# Fitting a minibinder to a Nitrospirota response regulatory domain

This site on a response regulatory domain-containing protein from Nitrospirota mixes exposed hydrophobic side chains with lysines and arginine. A binder must cover the greasy surface without cutting those charges off from water or a partner.

Target sequence: MAEKILVVDDELLILSVIEKALSKEGYKIIKARNMEEFIISLRQAPFNMLITDVYMDWNTADGIISEVKEVSPSIKVLCMSGSADKSKKYPFIEKPFKISDLRKKVRDILDELS

Starting 76-residue minibinder: PPNLSPEEQKKARIELAKEIFPKAVVMFKTLVKNEIIKFIKEKGRPPNEKDLMQILYDLREELEIMGETLVDILNQ

In silico complex, binder last:
Amino acid sequence: MAEKILVVDDELLILSVIEKALSKEGYKIIKARNMEEFIISLRQAPFNMLITDVYMDWNTADGIISEVKEVSPSIKVLCMSGSADKSKKYPFIEKPFKISDLRKKVRDILDELS
Amino acid sequence: PPNLSPEEQKKARIELAKEIFPKAVVMFKTLVKNEIIKFIKEKGRPPNEKDLMQILYDLREELEIMGETLVDILNQ
């Protein structure tokens, strides 16, 4: 089965770039741009990975992670941030990112032993 | 609304393009800037024309995916 990745960001362009870049690698991508889409997306659990923006108008990264862990307790997490803050509890990638950096980061995280 | 006329669809696509194309330009501009900064740090000199062309070529997948993405968004 294809590894399933939930991607959460309120910016359409970022979500769509990530979806296209990772779908070409064989991942199944579920996008959520707002609260309604996020709640609907949880019905497609379990997920192998969550990629979430740190700053969103409708939720925090910690809130998103907490909700997703309820339906995927072993979820692997990658945070996305602008240039302001690079220090977090979870692995992160700075926006904008090269496609190769995104793909490598995703693969490395998914291959990590918990 | 469930259906838009052809003229309403065209207007909506134009308004969406006005919103997303500038964001895509900023993304790519920032990627190029970041690669130039990395080059200067690694080489200790500014890139010449050949170096700049290589930097842009190395970002070709980003351009391809961005272009495909923009078309897909506008055709939704």

All structures and binding effects here were inferred by computation, not observed. Mutations were always in the binder, and each variant was built on, and compared with, the best design so far.

## Methionine in place of Leu31, tyrosine in place of Ile73

Leu31, on the binder's first helix, touched target Pro96 and Phe97; Ile73, on the second, touched target Leu12, Leu13 and Ser16. The pair was predicted to be detrimental to binding. Met31 lost Phe97 and Tyr73 only grazed Leu12 and Ser16, suggesting a poorer hydrophobic fit.

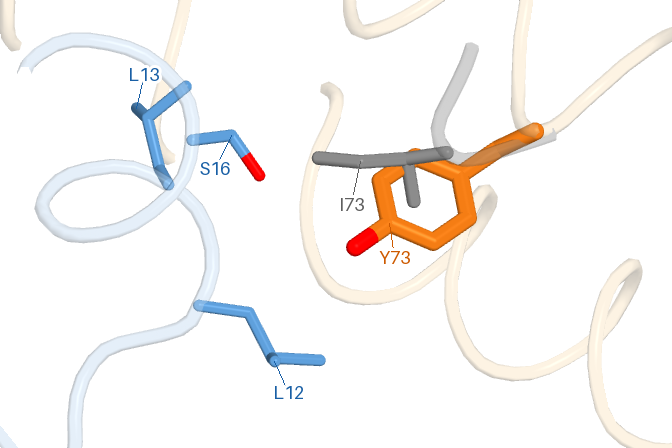
Tyrosine (orange) in place of Ile73 (gray), with target Leu12, Leu13 and Ser16 (blue). Here and below, any dashes link polar atoms that lie close in one sampled model; the text counts only contacts that most of the models share.

## Lysine in place of Thr69, asparagine in place of Ile73

Thr69 lay against target Ser16 and Val17, one helical turn from Ile73 and its leucine contacts. The modelled interaction was weakened. Lys69 shifted to target Leu12, Leu13 and Ser16, while Asn73 made no lasting contact. Polar groups probably suited this greasy patch poorly.

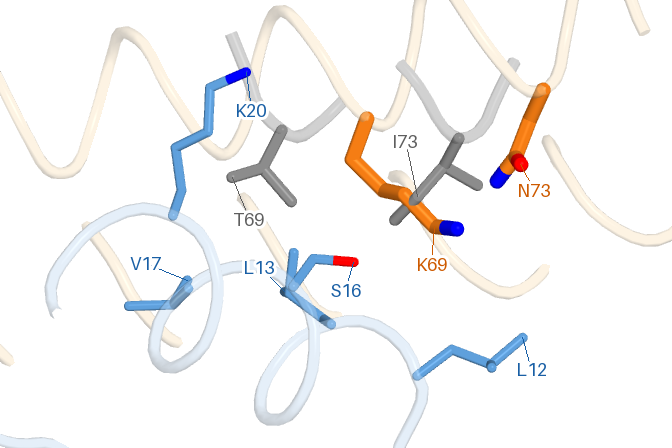
Lysine and asparagine in place of Thr69 and Ile73, with target Leu12, Leu13, Ser16 and Val17.

## Asparagine in place of Thr30, aspartate in place of Leu31

Both original residues rested on Pro96 in a target loop, with Leu31 also reaching Phe97. The target was expected to be bound less well. Asn30 kept Pro96, but Asp31 touched target Lys98 instead, plausibly leaving the loop's nonpolar surface uncovered.

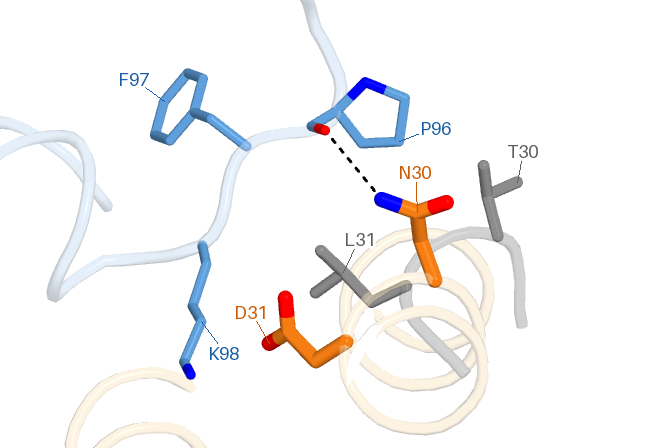
Asparagine and aspartate in place of Thr30 and Leu31, with target Pro96, Phe97 and Lys98.

## Leucine in place of Glu61, valine in place of Ile65

Glu61 formed a salt bridge with target Arg103; Ile65 sat among target Val17, Lys20, Ala21, Lys24 and Ile99. The mutations conferred little predicted change and were not kept. Leu61's new packing against Ile99 may have offset the lost bridge and valine's shorter reach.

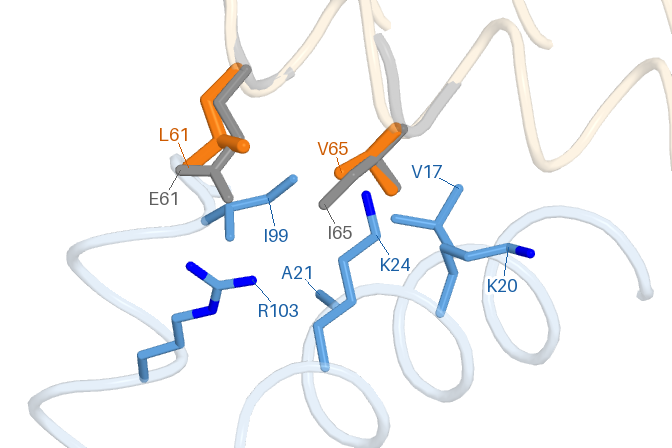
Leucine and valine in place of Glu61 and Ile65, with target Val17, Ile99 and Arg103.

## Lysine in place of Leu31, arginine in place of Leu70

Leu31 covered target Pro96 and Phe97, whereas Leu70 only brushed target Leu13. The computed outcome was a steep decline. Lys31 traded packing on Phe97 for a hydrogen bond to its backbone, and Arg70 found no steady target partner. Placing charges in nonpolar surroundings was probably costly.

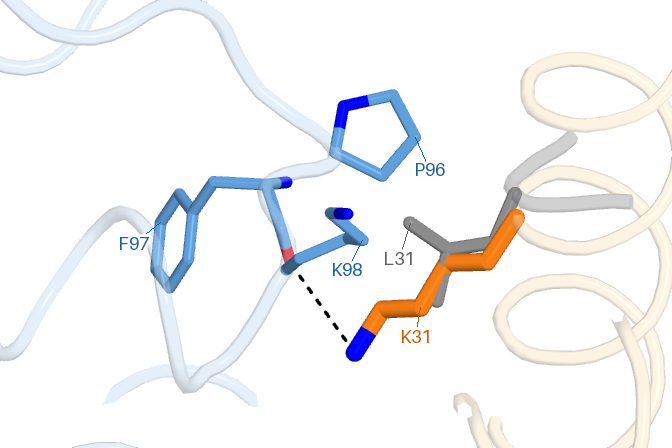
Lysine in place of Leu31, with target Pro96, Phe97 and Lys98.

## Threonine in place of Glu62, isoleucine in place of Thr69

Glu62 touched target Lys98 and Ile99, hydrogen-bonding to the latter's backbone; Thr69 touched target Ser16 and Val17. This variant was predicted to bind more tightly, and both mutations were carried forward. Thr62 kept only the Ile99 packing, while Ile69 added target Lys20, and binder Leu16 and Ile20 reached target Leu12. Better nonpolar coverage may explain the gain, though neither mutation was tested alone.

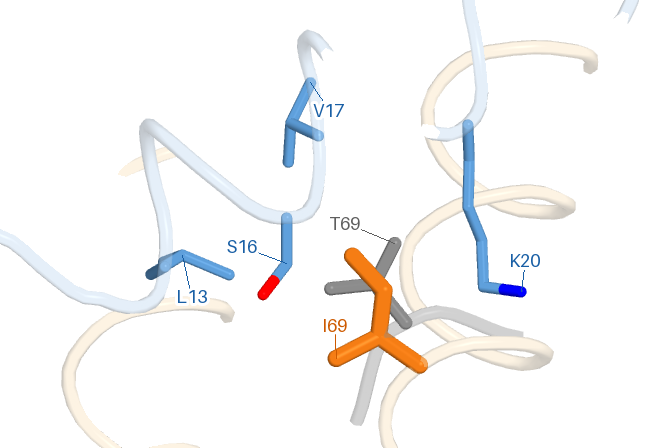
Isoleucine in place of Thr69, with target Ser16, Val17 and Lys20.

## Tyrosine in place of Leu59, serine in place of Glu68

Leu59 leaned on target Lys98; Glu68 touched target Lys20 and paired with Lys24. The mutations were predicted to harm binding. Tyr59 kept its contact and Ser68 hydrogen-bonded to Lys20. Binder Glu61 took over the Lys24 bridge, so the contacts left the cause unclear.

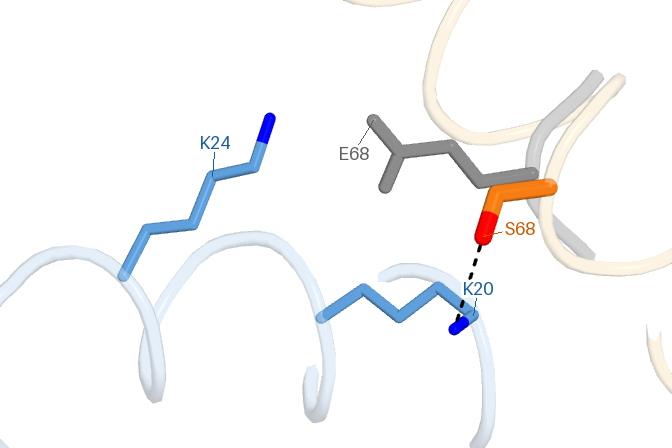
Serine in place of Glu68, with target Lys20 and Lys24.

## Glutamine in place of Glu35, histidine in place of Ile69

Glu35 made a salt bridge with target Lys98, and Ile69 covered target Ser16, Val17 and Lys20. The modelled interaction was greatly weakened. Gln35 lost the bridge, while His69 hydrogen-bonded to Ser16 but left Val17. Either lost charge pairing or poorer hydrophobic cover could have been responsible.

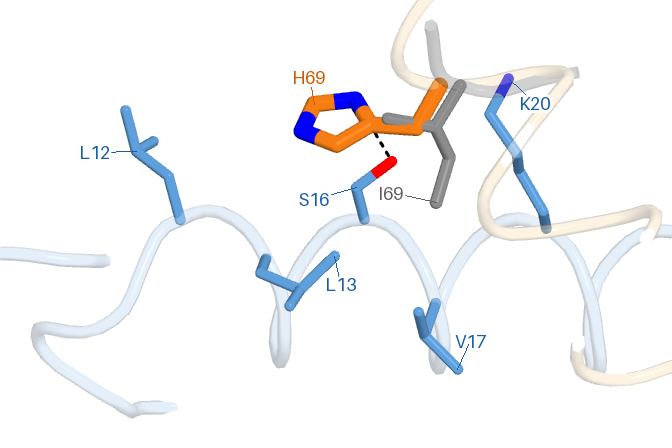
Histidine in place of Ile69, with target Leu13, Ser16, Val17 and Lys20.

## Tryptophan in place of Thr30, aspartate in place of Glu61

Thr30 touched target Pro96, and Glu61 paired with target Arg103. After these mutations, worse binding was expected. Trp30 stayed on Pro96, but Asp61 lost the bridge and binder Met27 and Ile65 lost packing. The bulky ring may have displaced its neighbours.

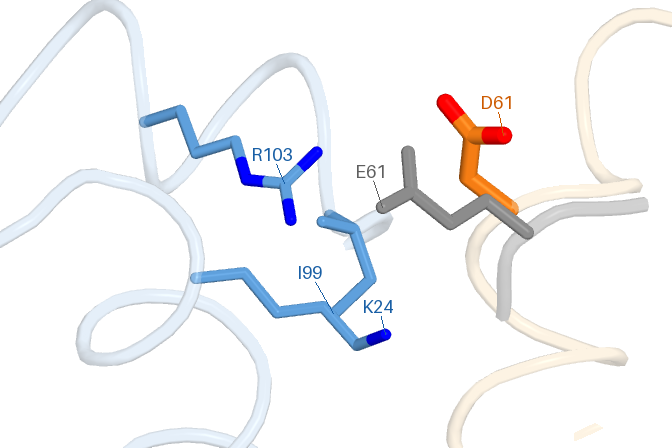
Aspartate in place of Glu61, with target Ile99 and Arg103.

## Glutamine in place of Ala24, tyrosine in place of Thr62

Ala24 scarcely reached target Leu13, while Thr62 rested on target Ile99. The pair conferred no clear change in predicted binding and was dropped. Gln24 settled against Leu13 while Tyr62 only skimmed the target, so gain and loss may have cancelled.

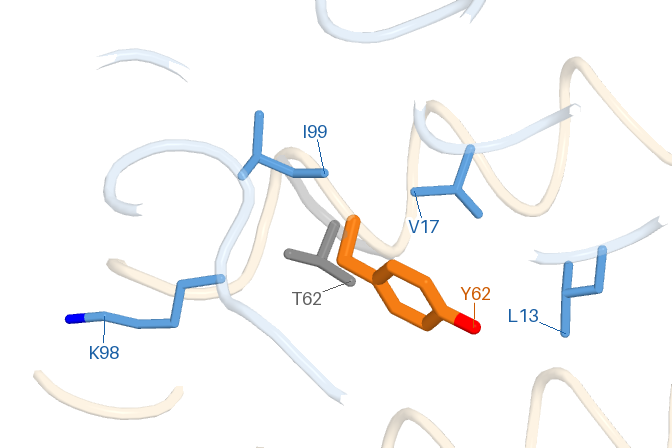
Tyrosine in place of Thr62, with target Leu13, Val17 and Ile99.

## Serine in place of Asn34, aspartate in place of Glu61

Asn34 grazed target Pro96, and Glu61 bridged to target Arg103. The computed outcome was a decline. Ser34 lost touch, although Asp61 kept the bridge this time. Both Asp61 variants lost packing at binder Met27 and Ile65, hinting that the shorter acid shifted the interface.

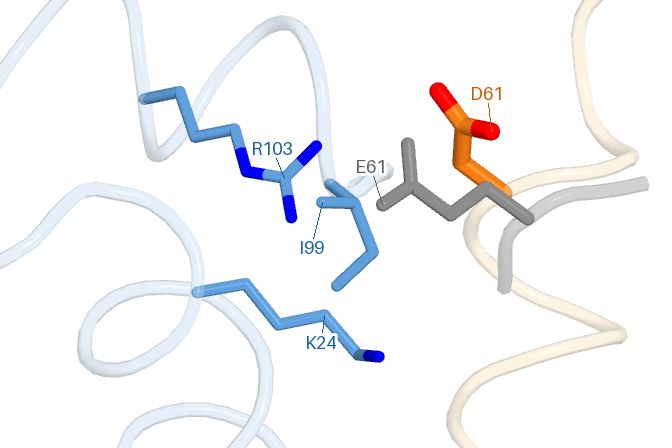
Aspartate in place of Glu61, with target Lys24, Ile99 and Arg103.

## Glutamate in place of Lys23, phenylalanine in place of Leu59

Lys23 brushed target Leu13; Leu59 lay against target Lys98. Predicted binding was on par with the best design so far, which stood. Both replacements kept those contacts, suggesting tolerance for a reversed charge at 23 and a ring at 59.

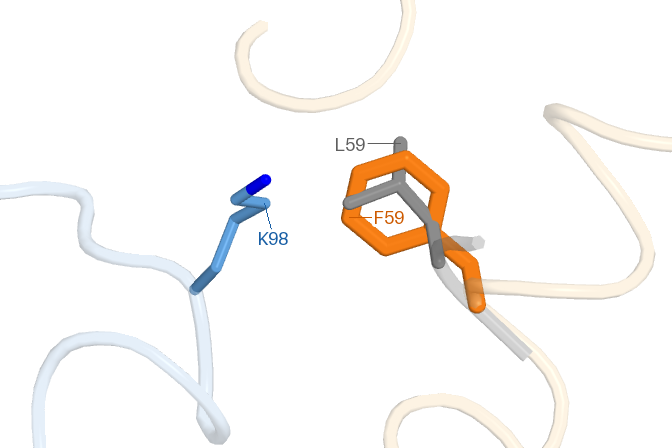
Phenylalanine in place of Leu59, with target Lys98.

## Asparagine in place of Leu16, valine in place of Leu31

Binder Leu16 met target Leu12, and Leu31 met target Pro96 and Phe97. The pair was predicted to be detrimental. Asn16 offered Leu12 a more polar partner, and the shorter Val31 exchanged Phe97 for Lys98. Either could have eroded hydrophobic packing.

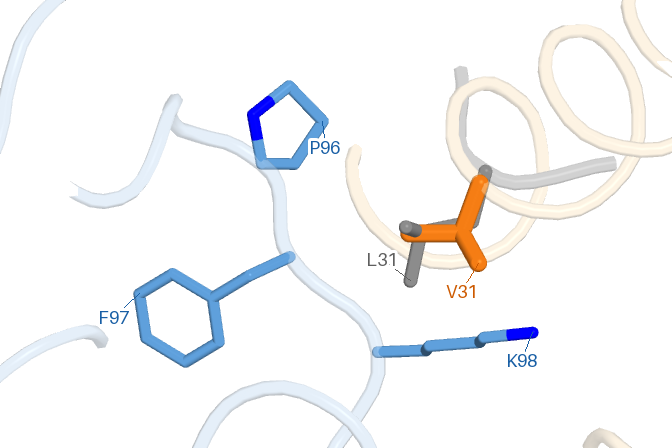
Valine in place of Leu31, with target Pro96, Phe97 and Lys98.

## Tyrosine in place of Met27, serine in place of Glu68

Met27 touched target Val17 and Pro96; Glu68 engaged target Lys20 and Lys24. The modelled interaction was preserved, and neither mutation was adopted. Tyr27 contacted target Leu13, Ile14 and Pro96 and hydrogen-bonded to the Phe97 backbone, perhaps compensating for the lost Lys24 bridge.

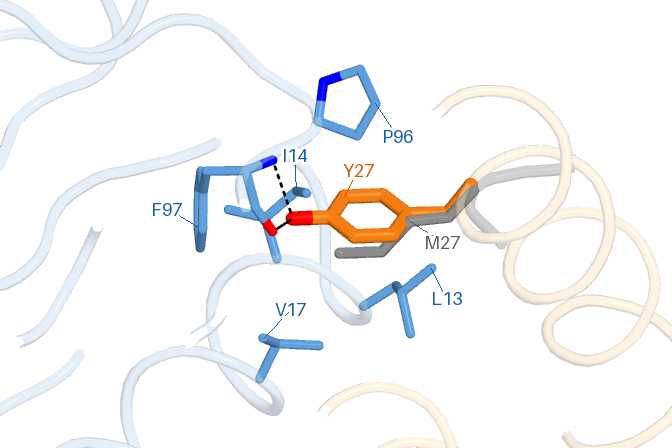
Tyrosine in place of Met27, with target Leu13, Ile14, Pro96 and Phe97.

## Glycine in place of Lys23, leucine in place of Glu35

Lys23 lightly touched target Leu13, while Glu35 paired with target Lys98. The target was expected to be bound far less well. Leu35 still touched Lys98 but could not balance its charge, a likely cost shared with Gln35. Glycine may also have destabilized the first helix.

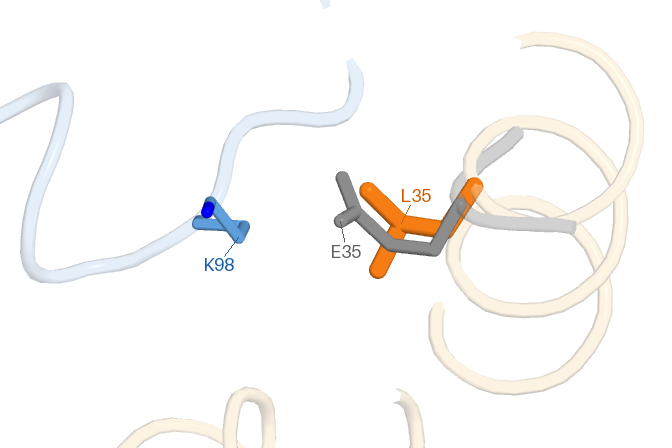
Leucine in place of Glu35, with target Lys98.

## Lysine in place of Asn34, tyrosine in place of Thr62

Asn34 skimmed target Pro96, and Thr62 contacted target Ile99. The mutations conferred about the same predicted binding and were not retained. Lys34 bridged to target Glu94 and hydrogen-bonded to the Pro96 backbone, possibly offsetting Tyr62's scant contact.

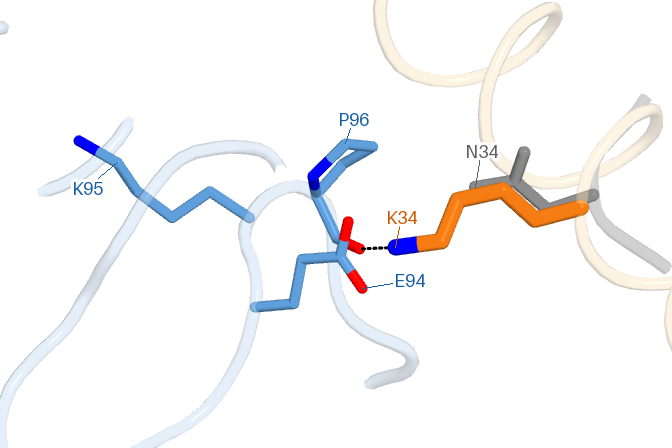
Lysine in place of Asn34, with target Glu94 and Pro96.

## Lysine in place of Leu31, leucine in place of Lys38

Leu31 covered target Pro96 and Phe97; Lys38 sat near the like charge of target Lys98. The computed outcome was a large decline. Leu38 removed that repulsion, but Lys31 made only a hydrogen bond to the Phe97 backbone, apparently a poor substitute for leucine's packing.

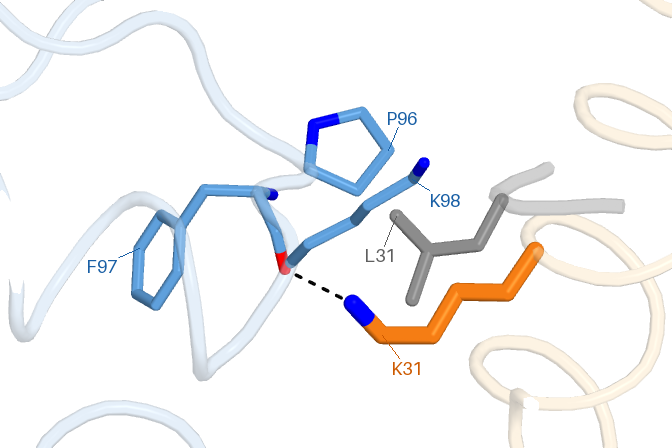
Lysine in place of Leu31, with target Pro96, Phe97 and Lys98.

## Glutamine in place of Ala24, glutamate in place of Thr62

Ala24 hardly reached target Leu13, and Thr62 rested on target Ile99. This variant was predicted to bind more tightly, and both mutations were kept. Gln24 packed against Leu13, and Glu62 regained its hydrogen bond to the Ile99 backbone. Gln24 had brought no net gain alongside Tyr62, so glutamate appeared the better partner, plausibly through that bond.

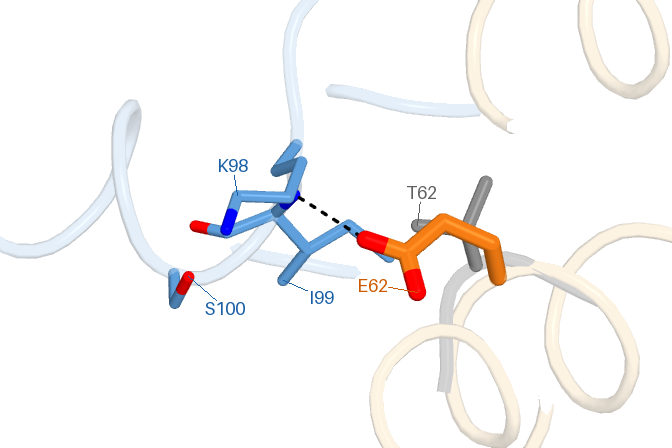
Glutamate in place of Thr62, with target Lys98, Ile99 and Ser100.

## What the predictions favor

The last variant was the best overall, with far better predicted binding than the start. Its only net mutations were glutamine in place of Ala24 and isoleucine in place of Thr69.

Final sequence: PPNLSPEEQKKARIELAKEIFPKQVVMFKTLVKNEIIKFIKEKGRPPNEKDLMQILYDLREELEIMGEILVDILNQ

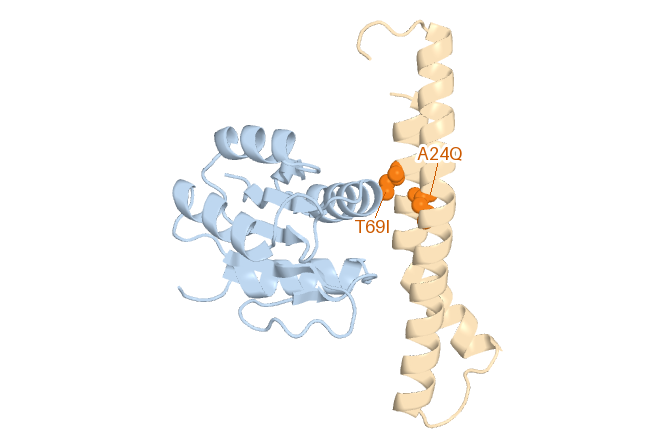
The final complex, with target pale blue, binder pale orange, and binder Gln24 and Ile69 as orange spheres.

The predictions favor a hydrophobic centre: binder Leu31 on target Pro96 and Phe97, Ile65 between target Val17 and Ile99, and Ile69 along the target helix. Binder Leu16, Ile20, Gln24 and Met27 extend the cover over target Leu12 and Leu13.

Around this they favor binder acids: Glu35 for target Lys98, Glu61 for Arg103, Glu62 for the Ile99 backbone, Glu68 for Lys24 and the untested Asp72 for Lys20.

Because mutations came in pairs, individual contributions remain inferences. Still, the predictions argue against shortening Glu61 or making position 69 polar, and most strongly against putting a charge at 31 or removing the one at 35.